User: What chemical problem does this site on the Caulobacter DUF6883 domain-containing protein pose for a nanobody?

Target: MKLPGGESVQIDPRKLVDYALSPTHPVGKHKARLFASRLGLTQADAPALEAALRIAAASQDATLIKSDAWGQRWQIDFMFQFGALSAMITSGWIVPADGSAVRLTSVFIARDPG

Starting nanobody: QVQLQESGGGLVQSGGSLRLSCAASRNISDFYTMGWYRQAPGNQRELVASITSGGSTNYVDSVKGRFTISRDIAENTVYLQMNSLNPEDTAVYYCKGYLVDGFIVDSYWGKGTQVTVSS

Predicted complex (target, then binder):
Amino acid sequence: MKLPGGESVQIDPRKLVDYALSPTHPVGKHKARLFASRLGLTQADAPALEAALRIAAASQDATLIKSDAWGQRWQIDFMFQFGALSAMITSGWIVPADGSAVRLTSVFIARDPG
Amino acid sequence: QVQLQESGGGLVQSGGSLRLSCAASRNISDFYTMGWYRQAPGNQRELVASITSGGSTNYVDSVKGRFTISRDIAENTVYLQMNSLNPEDTAVYYCKGYLVDGFIVDSYWGKGTQVTVSS
């Protein structure tokens, strides 16, 4: 099943630069450390992560996690390669009930399943 | 193989202007995004401006209205026009490009060009 509206998503650059890839954000720094250690991907590489997220939203199978009065929350996992390093990425998306554009809600390095 | 070569750096008085060039060894329309980054002593390299293959641009807040990124596809060159320079703009400026093939992304840096703004 595909993310509804996935071909025209909104990705707020602040979620990448100021949170998920931020080495100084009180909570996000833990995500940023894994991006750096697993992929060598730092705050300056936000464009690379954005490119992969747009492809994932448009092309990958998505899992509906939850529906409520605010909309639907979806998850997309994908294998991402940055240079010589690879990692599984988990991304969260919201399809708003009011019909506004689909947007990224979270992104982080997925844990190994085993 | 990809090579990026910056030029146009130098010493300039506060309030002055410079234009940086980044020449690429391959067609610049092949890059998903290209950009200018800068690194002042003691700091990490930071994005200054970027341009996508479709021509969309992005700027960090501290340079909005003063810097303009552009490209000339025929010359395989990306430019950064820097106006109203101030001493905080002093840094080594780097060109970077990202090649994207599905979920595989490679990046390439230029060697950098020094910009020094005197007060």

Model: The nanobody must cover a largely nonpolar surface while satisfying the polar groups around it. The target offers an alanine-rich helical stretch from P47 to S59, a strand from F78 to F82, and a loop carrying A44 and the acidic D45. Numbering is sequential along each chain, with no antibody scheme applied. All structures and outcomes here are computed predictions, untested by experiment.

User: The binder's Y32, in CDR1, rests on target A51. Its Y98, in CDR3, hydrogen-bonds to target D45 and the A44 backbone and lies against P47, A48 and F82. I'm worried Y32M with Y98L might wreck binding. Should I be?

Model: No, predicted binding is about the same, so the start remains the incumbent. M32 only grazes the target, and L98 keeps just target F82. The tyrosine's hydrogen bonds therefore seem dispensable.

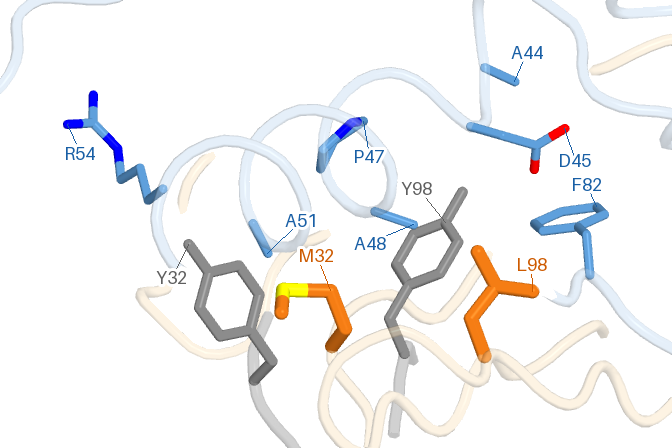
Y98L and Y32M near target D45, P47, A51 and F82, with old side chains gray, new ones orange and target residues blue. These views use one predicted model apiece and draw its polar contacts as dashes; the text goes by what most predictions agree on, which may be fewer bonds.

User: In CDR3, F103 nestles among target A52, I55, A56, Q60 and F78, V105 covers A48, F80 and F82, and D106 brushes G83. Do F103L, V105W and D106H leave binding intact?

Model: No, predicted binding is far worse, with no reliable pose. Binder positions 103 and 105 pair with the target strand through backbone hydrogen bonds, and a bulky tryptophan may prevent that close approach.

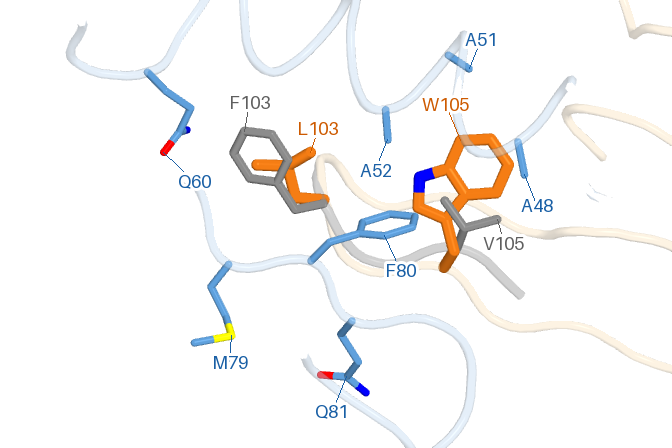
F103L and V105W near target A48, A52, F80 and Q81.

User: Would Y98N with I104R outcompete the incumbent? Y98 bonds to the target's loop, and I104 leans on target Q81.

Model: Yes, plausibly: it is predicted to bind better and becomes the incumbent. N98 makes no lasting contact, while R104 hydrogen-bonds to target Q81. The pose shifts, and binder Y32 takes over bonding to target D45. Either new bond could contribute.

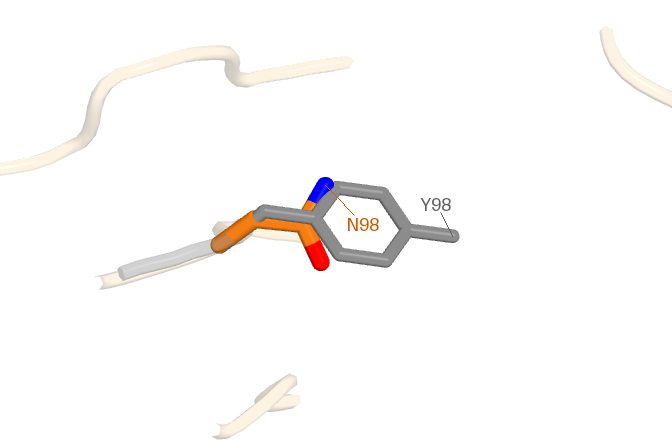
Y98N, with no target residue close enough to be drawn.

User: Now R104 bonds to target Q81, V105 pairs with the strand, and D106 skims G83. Should I worry about R104G, V105P and D106P?

Model: Yes, binding is predicted to worsen greatly, and no convincing pose emerges. Proline lacks the backbone NH that strand pairing uses, and glycine adds flexibility, so the pairing probably fails.

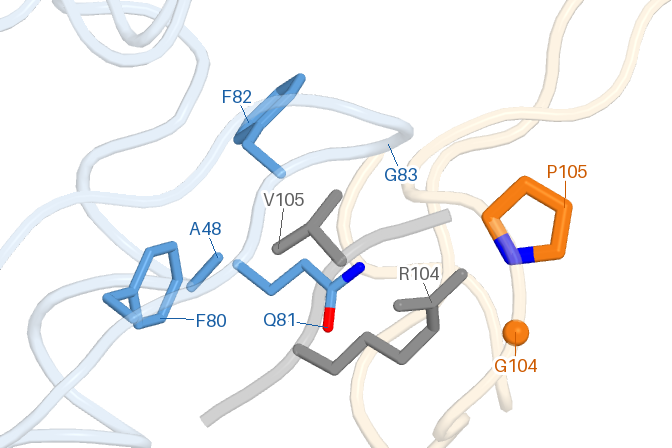
V105P and R104G near target F80, Q81, F82 and G83.

User: T33 has no steady contact, and F103 sits between the target's helix and strand. Does binding survive T33Q and F103R?

Model: No, it is predicted to fall sharply, without a credible pose. Burying arginine's charge beside target I55 and F78 is the likely cost, though Q33 may contribute.

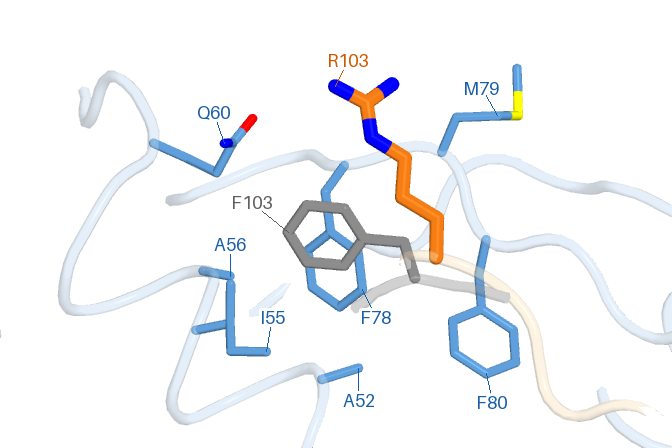
F103R near target A52, I55, A56 and F78.

User: Y32 bonds to target D45, F103 occupies its pocket, and V105 touches target F80 and F82. Would Y32L, F103Y and V105I beat the incumbent?

Model: No, the variant is expected to lose badly, and its placement is uncertain. These substitutions look mild, but leucine cannot make Y32's hydrogen bond, and an extra hydroxyl or methyl group may crowd a snug interface.

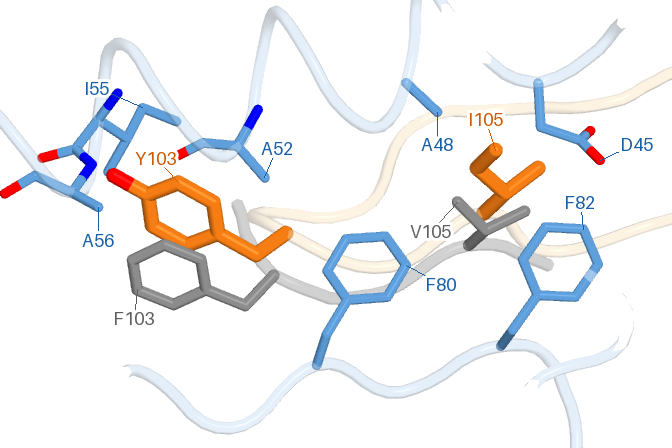
F103Y and V105I near target A52, I55, F80 and F82.

User: V100 touches target A48, while D106 and S107 graze G83 and F82. I'm worried about V100L, D106S and S107R. Should I be?

Model: Yes, predicted binding is much worse. L100 reaches target A51, A52 and I55, and R107 lies on F82, but binder Y32 loses target D45. The larger side chains may displace the binder, outweighing their added packing.

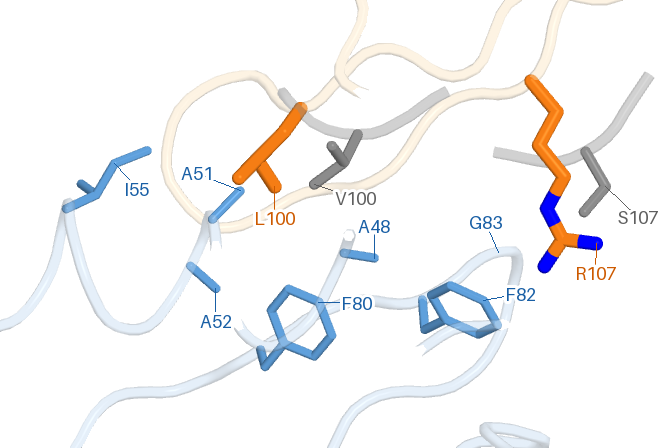
V100L and S107R near target A51, A52, I55 and F82.

User: D30 and N98 have no steady contacts, and R104 bonds to target Q81. Do D30S, N98Y and R104I leave binding intact?

Model: No, they are predicted to impair it. This is the starting design plus S30, which stays off the target. Y98 regains its hydrogen bonds, but binder Y32 and position 104 lose theirs, so the drop probably reflects undoing the earlier gain.

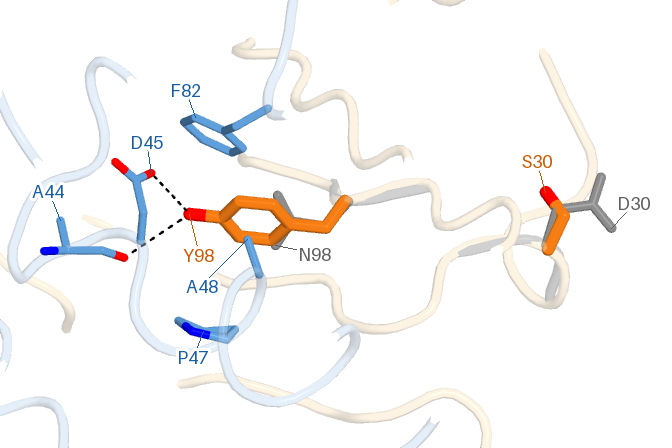
N98Y and D30S, with target A44, D45, P47, A48 and F82.

User: Y32 meets target D45, P47 and A48, and V100 also meets A48. Would Y32E with V100I outcompete the incumbent?

Model: No, it should lose heavily, as no dependable pose is predicted. Glutamate plausibly repels target D45, although isoleucine's added bulk could also matter.

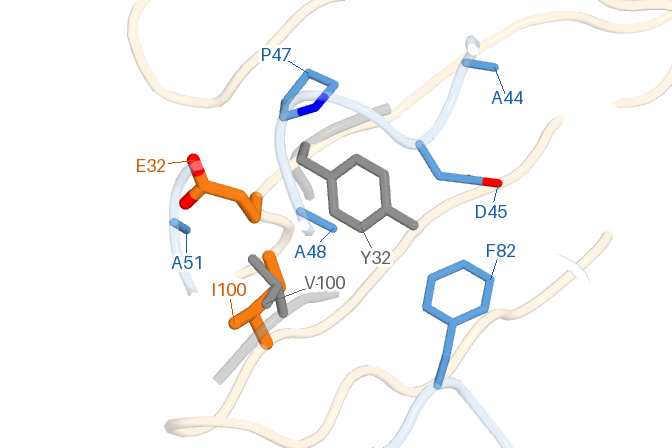
Y32E and V100I near target D45, P47, A48 and A51.

User: Y32 and R104 bond to target D45 and Q81 respectively, and T33 has no stable contact. Might Y32P, T33I and R104K wreck binding?

Model: Yes, a large loss is predicted. P32 scarcely reaches target P47, and K104 touches Q81 without bonding. I33 settles on P47, and binder K96 and N98 engage target D45, but these gains apparently cannot replace the lost interactions.

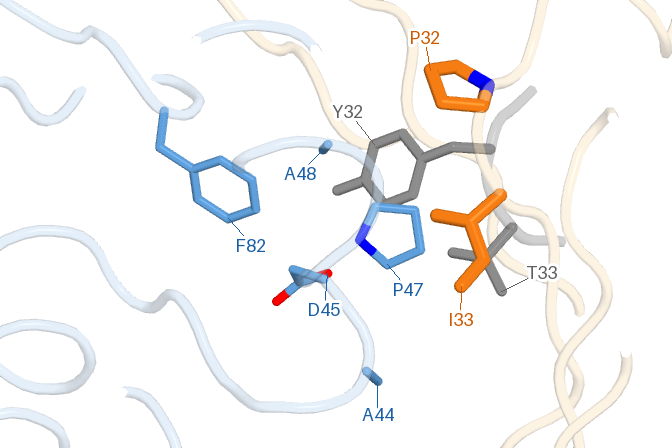
Y32P and T33I near target D45, P47 and A48.

User: F103, R104 and V105 run along target F80 to G83. Is binding preserved with F103R, R104P and V105I?

Model: No, it is predicted to be far weaker, with no trustworthy pose. Arginine again brings charge to a greasy pocket, and proline may distort the paired backbone.

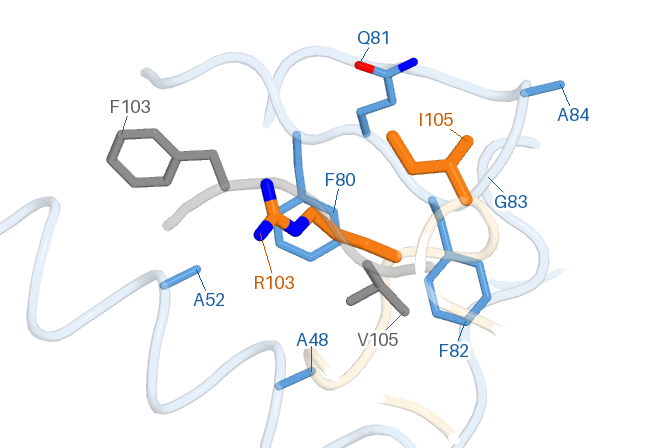
F103R and V105I near target A52, F80, Q81 and F82.

User: V100 touches target A48, G102 skims A52, I55 and F80, and F103 fills the pocket. Would V100L, G102K and F103L win?

Model: No, they are predicted to lose by a wide margin. L103 keeps the backbone pairing but gives up target A56 and F80, and K102 merely brushes I55. As in the other V100L variant, L100 moves onto A51 and I55 while binder Y32 loses target D45, so the smaller residue at 103 may be only part of the cause.

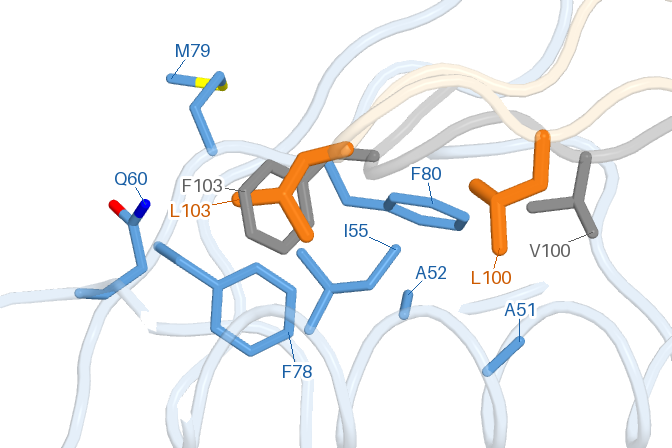
F103L and V100L near target A51, A52, I55 and F78.

User: N98 has no lasting contact, R104 bonds to target Q81, and D106 grazes G83. Should N98F, R104T and D106N worry me?

Model: No, they should enhance predicted binding greatly, and this variant becomes the incumbent. F98 lies against target D45, P47 and A48, T104 rests on Q81, and N106 still grazes G83. The pose shifts, returning binder Y32 to target A51 and letting framework Y37 bond to the A44 backbone. The ring probably adds useful packing and threonine suits a strand, but their contributions cannot be separated from that of removing the charge at 106.

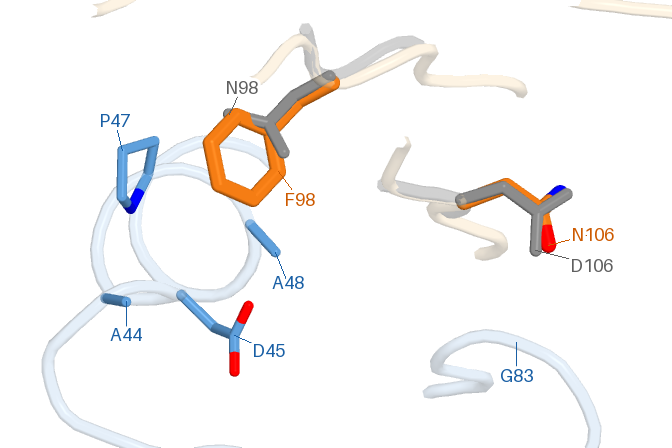
N98F and D106N near target D45, P47, A48 and G83.

User: T33 now touches target P47, while M34 and D101 have no steady contacts. Do T33L, M34I and D101S leave binding intact?

Model: Yes, and they are predicted to improve it, giving a new incumbent. L33 stays on target P47, and I34 and S101 remain off the interface. Leucine may suit proline's nonpolar ring, but the unchanged contacts don't explain the gain.

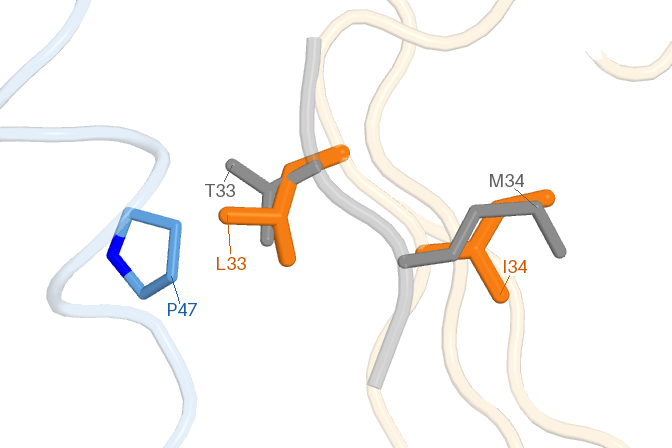
T33L and M34I, with target P47.

User: F98 covers target D45, P47 and A48, F103 holds the pocket, and T104 touches Q81. Would F98L, F103P and T104N outcompete the incumbent?

Model: No, the prediction is far poorer, with no settled pose. Proline at 103 removes both the aromatic ring and a backbone NH, making it the likeliest cause.

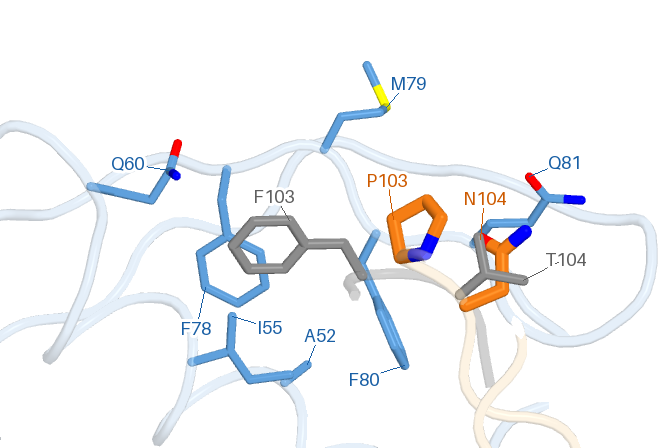
F103P and T104N near target I55, F78, F80 and Q81.

User: L33 and F98 flank target P47, and F103 reaches target F78. I'm worried L33M, F98K and F103W might wreck binding. Should I be?

Model: Yes, binding is predicted to drop steeply, and the binder finds no clear position. Tryptophan may overfill the pocket, while lysine gives up flat packing at 98.

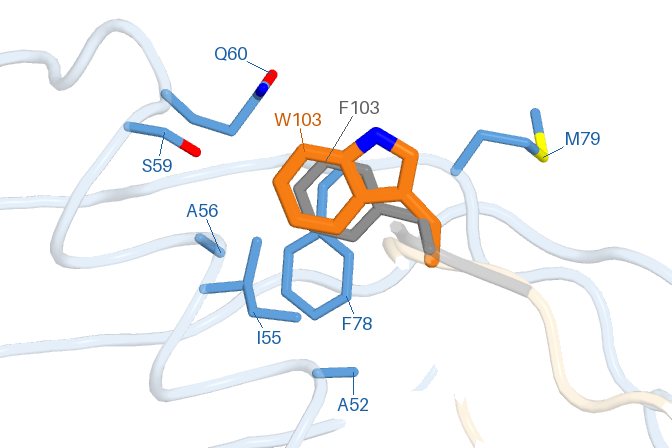
F103W near target A52, I55, A56, S59 and F78.

User: Y32 rests on target A51, F98 on P47 and its neighbours, and F103 in the pocket. Does binding hold with Y32N, F98I and F103W?

Model: No, it is again predicted to be far worse, without a reliable pose. Tryptophan recurs, supporting a size limit at 103, but both variants also remove F98.

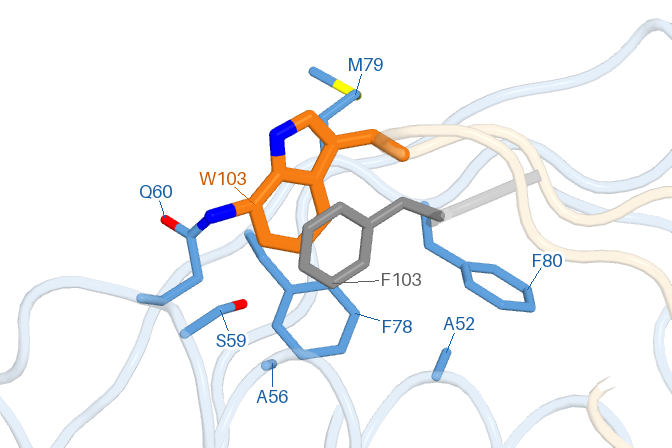
F103W near target A52, A56, Q60 and F78.

User: K96 forms a salt bridge with target D45, and S107 touches F82. Would K96P with S107Q outcompete the incumbent?

Model: No, it is expected to lose heavily. P96 loses the salt bridge, and the binder adopts a different pose, with Q107 bonding to the backbones of target A48 and Q81. Proline may disturb the base of CDR3, so the loss need not come from charge alone.

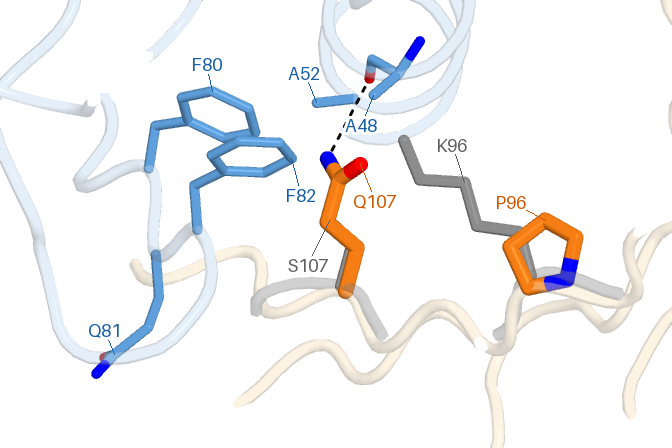
S107Q and K96P, with target A48, F80, Q81 and F82.

User: Which design is best overall, and what does this target want?

Model: The best carries T33L, M34I, Y98F, D101S, I104T and D106N relative to the start. It is predicted to bind far better, with a confidently modelled interface.

Final nanobody: QVQLQESGGGLVQSGGSLRLSCAASRNISDFYLIGWYRQAPGNQRELVASITSGGSTNYVDSVKGRFTISRDIAENTVYLQMNSLNPEDTAVYYCKGFLVSGFTVNSYWGKGTQVTVSS

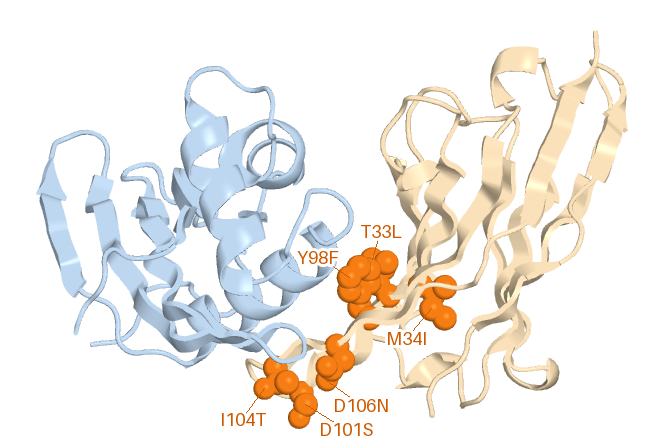
The final complex, with the target pale blue, the binder pale orange and side chains that differ from the start as orange spheres.

The predictions favor a CDR3 that pairs its backbone with target Q81 and G83, placing phenylalanine at 103 among target A52, I55, A56 and F78, and a compact valine at 105 against F80 and F82. Every variant replacing either fares far worse, though always alongside other substitutions. Between them, threonine at 104 is enough to cover target Q81.

Toward the target's loop, they favor nonpolar packing on P47 from binder F98 and L33, with binder K96 countering target D45 and Y37 bonding to the A44 backbone. Binder Y32 and a small V100 cover target A51. The predictions argue against proline in the paired segment or at 96, charge or extra bulk at 103, larger residues at 100 and 105, and an acid facing target D45.